Nanobody design against a Gallaecimonas AIG2-like protein

The target was a gamma-glutamylcyclotransferase AIG2-like domain-containing protein from Gallaecimonas, possibly a single domain of it. The site consisted largely of loops, with contributions from helices and strands, and mixed charged side chains with prolines and tyrosines.

Target sequence: MSAAPFAELPLFVYGTLRRGAGTPLARRLASQGHYLGQGLCRGLLYRVDHYPGWVPGDGWVTGDLYLVPPTLRAALDAYEECGPGFAEPWEYRPQGVLAWLRGRPLAACLYRYQRPVEATMLIASGDFFQP

Starting nanobody (VHH): QVQLVESGGGLVQAGGSLRLSCAASGFTDRIRYYRWYRQAPGKEREWVAAIYRRDGSTYYADSVKGRFTISRDNAKNTVYLQMNSLKPEDTAVYYCNVKVTLPDGSPERYWGQGTQVTVSA

Predicted complex (target, then binder):
Amino acid sequence: MSAAPFAELPLFVYGTLRRGAGTPLARRLASQGHYLGQGLCRGLLYRVDHYPGWVPGDGWVTGDLYLVPPTLRAALDAYEECGPGFAEPWEYRPQGVLAWLRGRPLAACLYRYQRPVEATMLIASGDFFQP
Amino acid sequence: QVQLVESGGGLVQAGGSLRLSCAASGFTDRIRYYRWYRQAPGKEREWVAAIYRRDGSTYYADSVKGRFTISRDNAKNTVYLQMNSLKPEDTAVYYCNVKVTLPDGSPERYWGQGTQVTVSA
């Protein structure tokens, strides 16, 4: 049973899964997903040690959009340890957002960061590659 | 690679206490959080407690709230589970689990081998 809300929406990735990030999961996403392009969404981006977190807020975050097959989406949710069987609050939670791709809005899904953040963690550019 | 070694399990009478330890080695500065799980014979593994490495916040399953306390010593890369007011229902193998972000950016999870806790009536 899928416990992944928004599973049929394009996935907006803003950190270690971004195109060109060089991580094994980013390469899996590039090979098994369908890349739609670079986009923006509203929110704030924070650096959490060696990876980023998106939270709602009055800013803009740069990311990449993918169509993701259901089996890959389930694997990504499991890597993020969100869903039944994991302690709440989860570190990340799937959340629906509005993204913009080349000026056009579309409904998308991202992994919202749920742990406390501090002002010193802010990535002011909103772009994980432009810290 | 992260390696986890649990210790502190044993046999104790109901109402007693035990303290479990889980010592981590390898990439310990990249640990996101520690969790304790347990598995009783014939049952599915269930989450017990968690502590986040960076902010130290703690979370517990309802079945252990008020009786168990998770804590950490970051200098020793060790997490503890203090178990008080033990009940026969707490009998299980207890497992330490961590999630890390490896240097190549991969999220990975590691499990210890487990330590047996047996609570006699």

In the starting model, the binder's CDR1 lay against target H50, Y51, E81 and E91. CDR2 covered target P89 and the stretch from R115 to M121, while CDR3 reached target P24, L25, Y79 and E81. Residues are numbered sequentially along each chain, without an antibody numbering scheme. All structures and outcomes here were computed, and no affinity was measured.

1. The first variant carried R32->H in CDR1, where the arginine rested on target Y51 and formed a salt bridge with target E91. It ranked worse than the start and was dropped. The complex could not be modelled reliably, but a short, mostly neutral histidine would plausibly struggle to replace the ion pair.

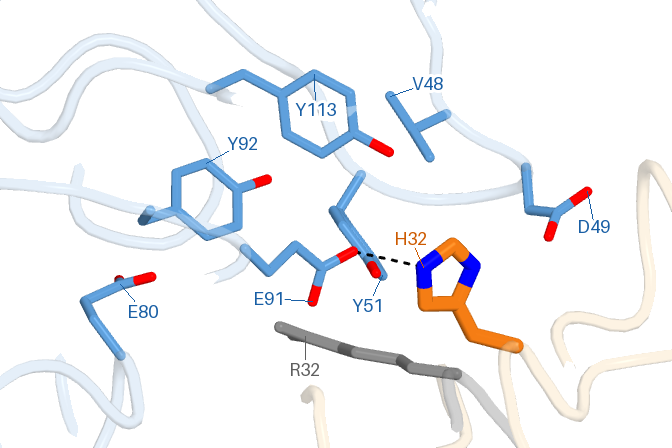
R32->H near target Y51, E80 and E91, with the old side chain in gray, the new one in orange and target residues in blue. These views use one predicted model apiece and draw its polar contacts as dashes; only those that persist from model to model count as bonds in the text.

2. Y33->F removed the hydroxyl from a CDR1 tyrosine that lay against target E81 and hydrogen-bonded to it. The ranking was essentially unchanged, so the tyrosine stayed. Phenylalanine only grazed target E81 and E91, which suggested that the hydrogen bond had contributed little.

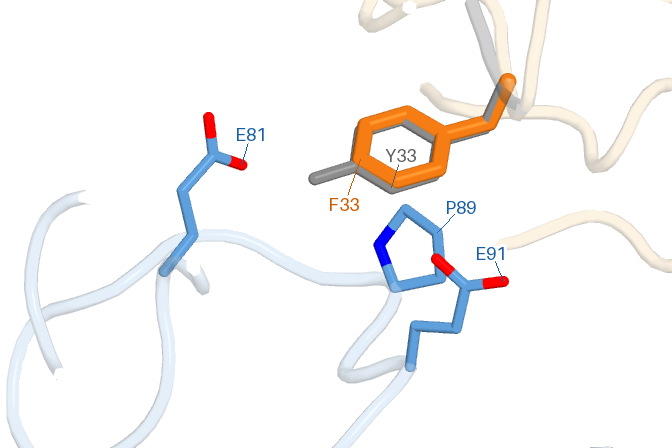
Y33->F beside target E81, P89 and E91.

3. In CDR2, S57->D replaced a serine that hydrogen-bonded to target R115. The calculation favored this variant, and it became the best design so far. Aspartate sat against R115 in a salt bridge, so charge pairing was a likely reason. Binder R35 also gained hydrogen bonds to the backbone of target A87 and P89, and framework W47 met target E88.

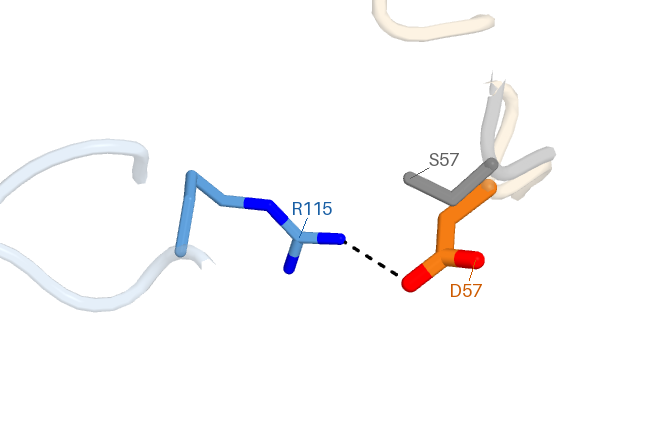
S57->D next to target R115.

4. Y59->W enlarged a CDR2 residue that touched target P89 and hydrogen-bonded to target R115. The substitution was expected to hurt and was not kept. Tryptophan contacted P89 and R115 without the hydrogen bond, and its extra surface probably did not make up for the tyrosine hydroxyl.

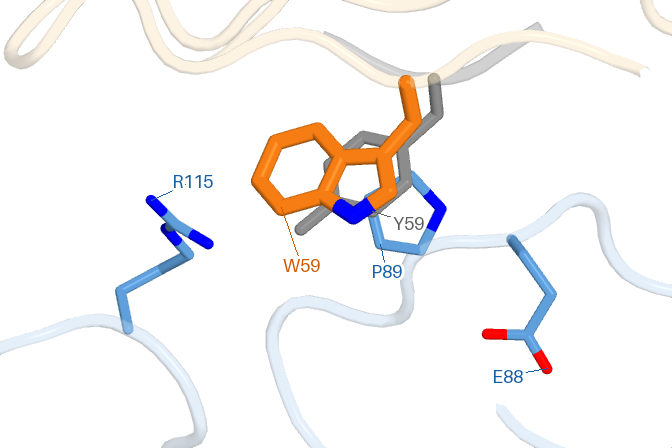
Y59->W with target E88, P89 and R115.

5. Binder Y52 in CDR2 nestled among target P89, E91 and R115 and hydrogen-bonded to the E91 backbone. With Y52->L the design ranked far worse, and the tyrosine was retained. No dependable binding arrangement emerged. A branched leucine may have been unable to fill a space suited to a flat ring.

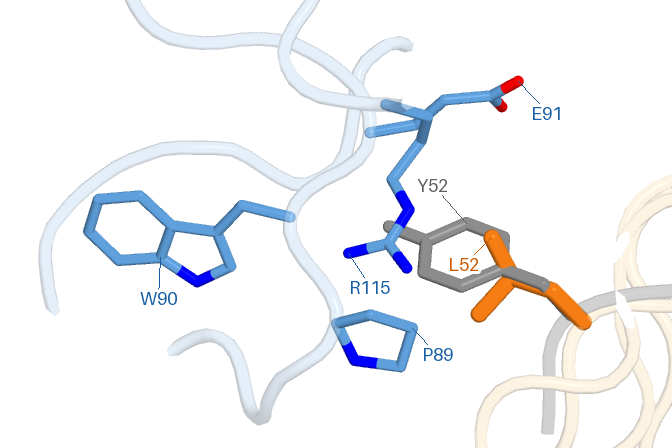
Y52->L among target P89, W90, E91 and R115.

6. R109->L exchanged a CDR3 arginine, salt-bridged to target E81, for a hydrophobic residue. This was disfavored by the calculation and set aside. Leucine still touched E81 but could not pair with its charge, a likely cost, and binder R35 lost its hydrogen bonds to the backbone of target A87 and P89.

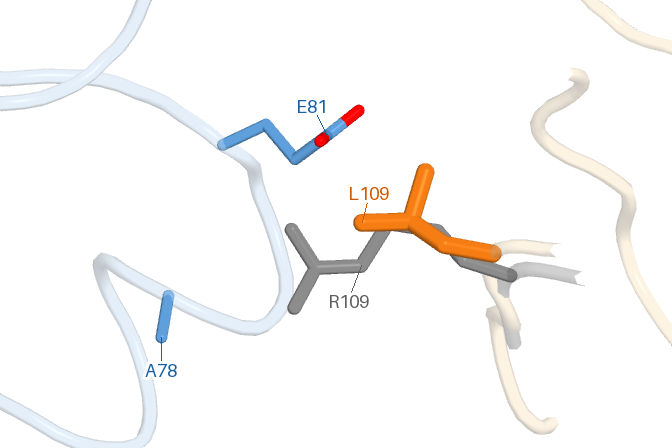
R109->L near target A78 and E81.

7. Also in CDR3, K99->W replaced a lysine that hydrogen-bonded to the backbone of target Y79 and formed a salt bridge with target E81. The variant ranked far worse and was discarded. Its placement on the target was uncertain, and either the lost charge or the added bulk could have been responsible.

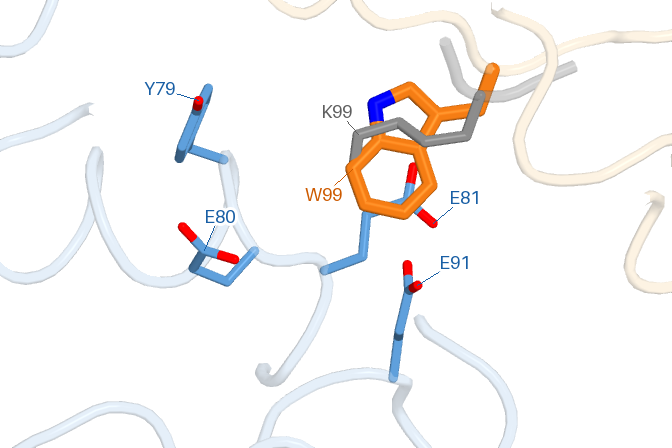
K99->W with target Y79, E80, E81 and E91.

8. R35->H shortened a CDR1 residue that paired with target E81 and hydrogen-bonded to the backbone of target A87 and P89. The calculation strongly disfavored it, so the arginine remained. With no trustworthy model the cause was unclear, though histidine probably lacked the reach to bond to that loop.

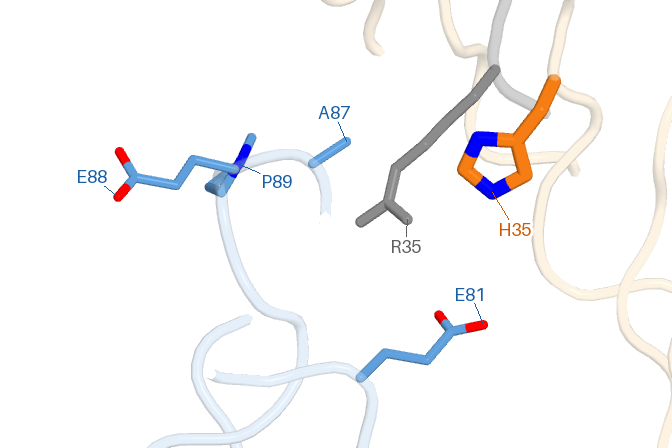
R35->H beside target E81, A87, E88 and P89.

9. R30->Q altered a CDR1 arginine that leaned on target H50. It was expected to hurt greatly and was not carried forward. The prediction gave no reliable complex, and the modest original contact did not explain so large an effect.

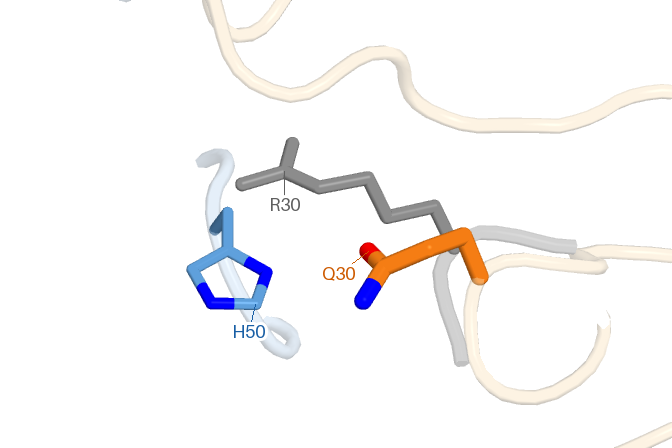
R30->Q next to target H50.

10. D55->F put an aromatic ring in place of a CDR2 aspartate that formed a salt bridge with target R115. It ranked worse, leaving the best design so far unchanged. Phenylalanine lay on target P116, E118 and M121, and binder R54 gained a salt bridge with target D49. However, binder R35 lost its backbone hydrogen bonds to target A87 and P89, and binder Y52 lost contact with P89. The rigid ring may have shifted the binder away from that loop.

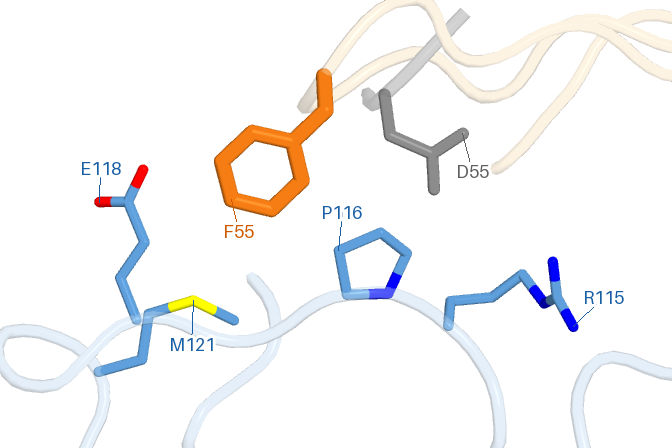
D55->F among target R115, P116, E118 and M121.

11. The neighboring CDR2 arginine, which touched target M121, was changed by R54->W. This variant was heavily disfavored and dropped. It could not be placed on the target with confidence, perhaps because a bulky, neutral ring was a poor match for a surface bearing target D49 and E118.

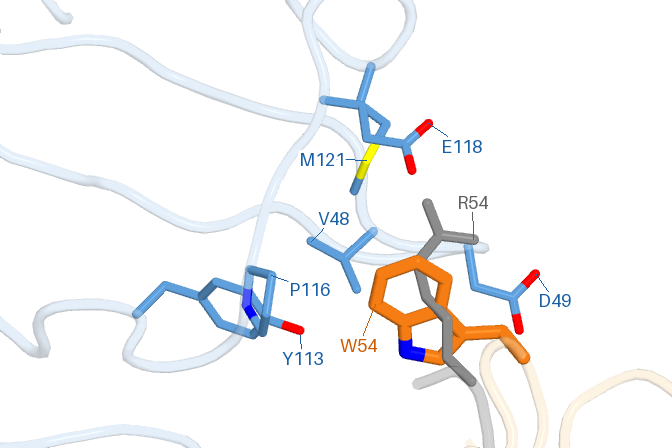
R54->W near target V48, D49, E118 and M121.

12. R32->Y returned to the CDR1 arginine, which at this stage rested on target Y51 and formed salt bridges with target E80 and E91. The design ranked far worse, and the arginine stayed. As with histidine, no reliable arrangement was found, suggesting that a ring could not stand in for a long, positive side chain.

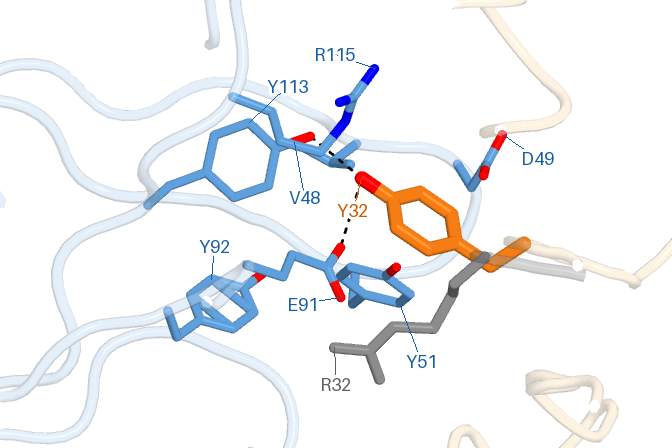
R32->Y with target D49, Y51, E91 and Y92.

13. D55->M replaced the CDR2 aspartate paired with target R115 with a flexible, nonpolar residue. The substitution was expected to help and joined S57->D in the best design so far. Methionine lay against target P116 and E118. Binder R54 gained contact with target V48 and a salt bridge with target D49, and binder W47 reached target P89. There were also losses, including the salt bridge from binder R35 to target E81. Methionine may have adapted to this surface more easily than phenylalanine did.

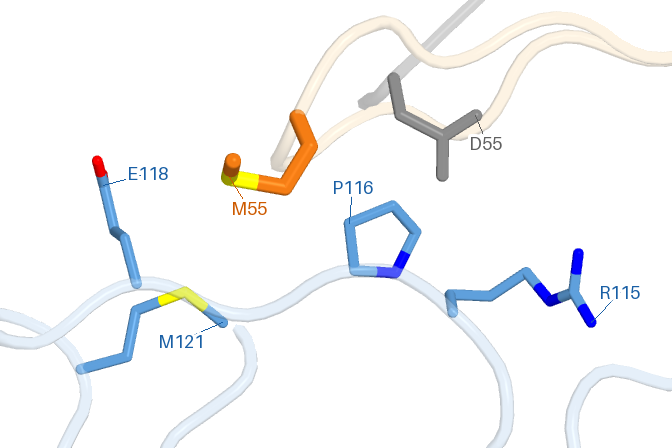
D55->M beside target R115, P116, E118 and M121.

14. K99->R kept the positive charge of the CDR3 lysine that engaged target E81 and the backbone of target Y79. The calculation disfavored it, and lysine was retained. Arginine made the same contacts, but binder W47 parted from target E88 and P89, and binder R54 from target V48. Accommodating the larger charged group may have displaced other parts of the interface.

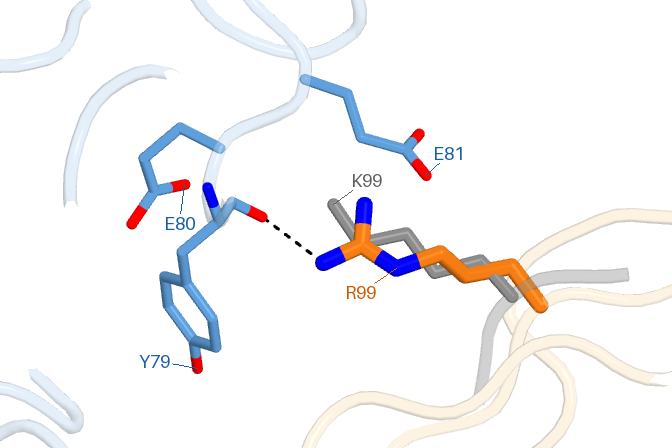
K99->R near target Y79, E80 and E81.

15. Y33->D introduced an acid where the CDR1 tyrosine touched and hydrogen-bonded to target E81. This variant ranked better and became the best design so far. Aspartate made no persistent contact with the target. Binder A50 and Y52 gained contact with target P89, while binder P107 left target L25. Since phenylalanine had made no difference here, removing the ring may have let CDR2 settle closer, although the aspartate's own contacts offered no explanation.

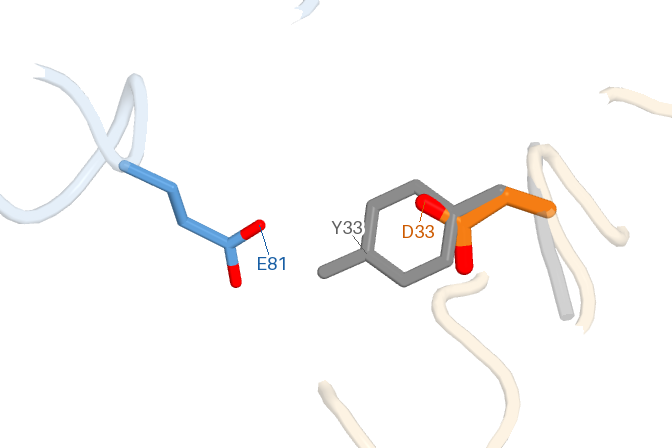
Y33->D next to target E81.

16. R32->S trimmed the CDR1 arginine lying on target Y51 and paired with target E91. It was expected to hurt substantially and was not adopted. Serine touched target D49 and Y51, but the salt bridge was gone, binder D33 sat near the like charge of target E91, and binder R30 lost a hydrogen bond to target H50. Together with the histidine and tyrosine variants, this pointed to a need for positive charge at this position.

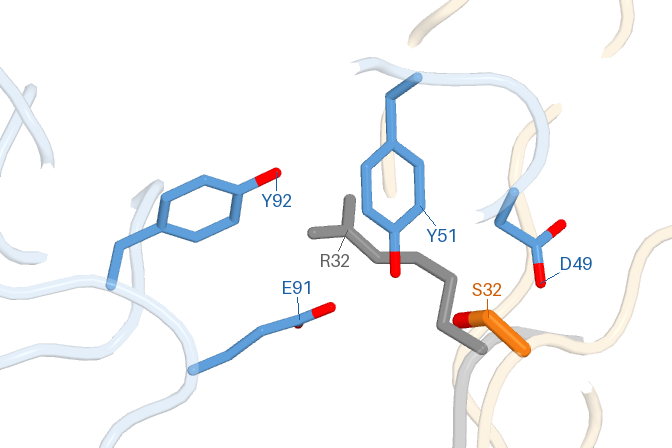
R32->S among target D49, Y51, E91 and Y92.

17. Y52->F took the hydroxyl off the CDR2 tyrosine, which by then hydrogen-bonded to the backbone of target P89 and lay against target P89, E91 and R115. The calculation favored the substitution, and it was kept. Phenylalanine preserved the packing, and binder R35 gained a hydrogen bond to the backbone of target E88. Set beside the leucine variant, this suggested that the ring mattered and the hydroxyl was dispensable.

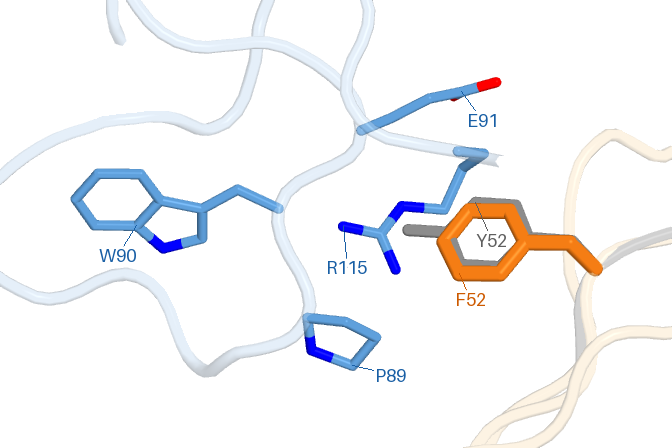
Y52->F with target P89, W90, E91 and R115.

The best design overall combined Y33->D, Y52->F, D55->M and S57->D. It ranked far better than the start, and its interface was predicted with confidence.

Final sequence: QVQLVESGGGLVQAGGSLRLSCAASGFTDRIRDYRWYRQAPGKEREWVAAIFRRMGDTYYADSVKGRFTISRDNAKNTVYLQMNSLKPEDTAVYYCNVKVTLPDGSPERYWGQGTQVTVSA

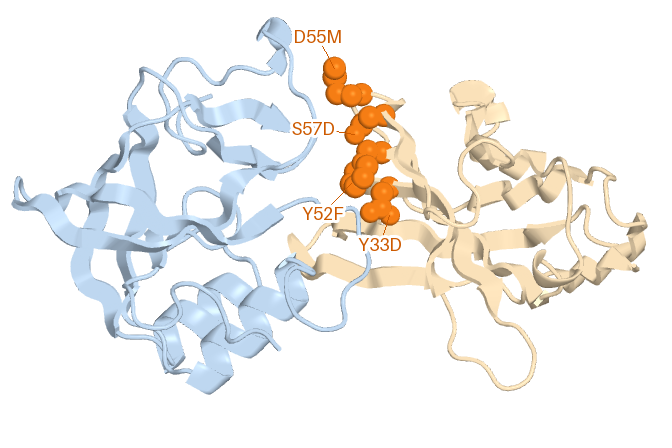
The whole final complex, with the target in pale blue, the binder in pale orange and the side chains that differ from the start as orange spheres.

Overall, the predictions favored a binder that met this target's acidic residues with positive side chains: R32 at target E91, K99 and R109 at target E81, and R54 at target D49 and E118. They also favored keeping binder R30 against target H50 and binder R35 on the backbone around target P89. Every neutral replacement tried at these positions ranked worse, and at position 99 even arginine ranked below lysine.

Around target P89 and R115, the predictions favored an aromatic ring at binder position 52, preferably phenylalanine, and tyrosine at 59. Flexible methionine at binder 55 suited target P116 and E118. Aspartate was preferred at binder 57 and 33, although in the final model D57 touched target P116 without its earlier salt bridge, and D33 lay near the like charge of target E81, so its benefit may have come from small size. Besides the loss of those positive charges, the predictions advised against leucine at binder 52, tryptophan at 54, 59 or 99, and phenylalanine at 55.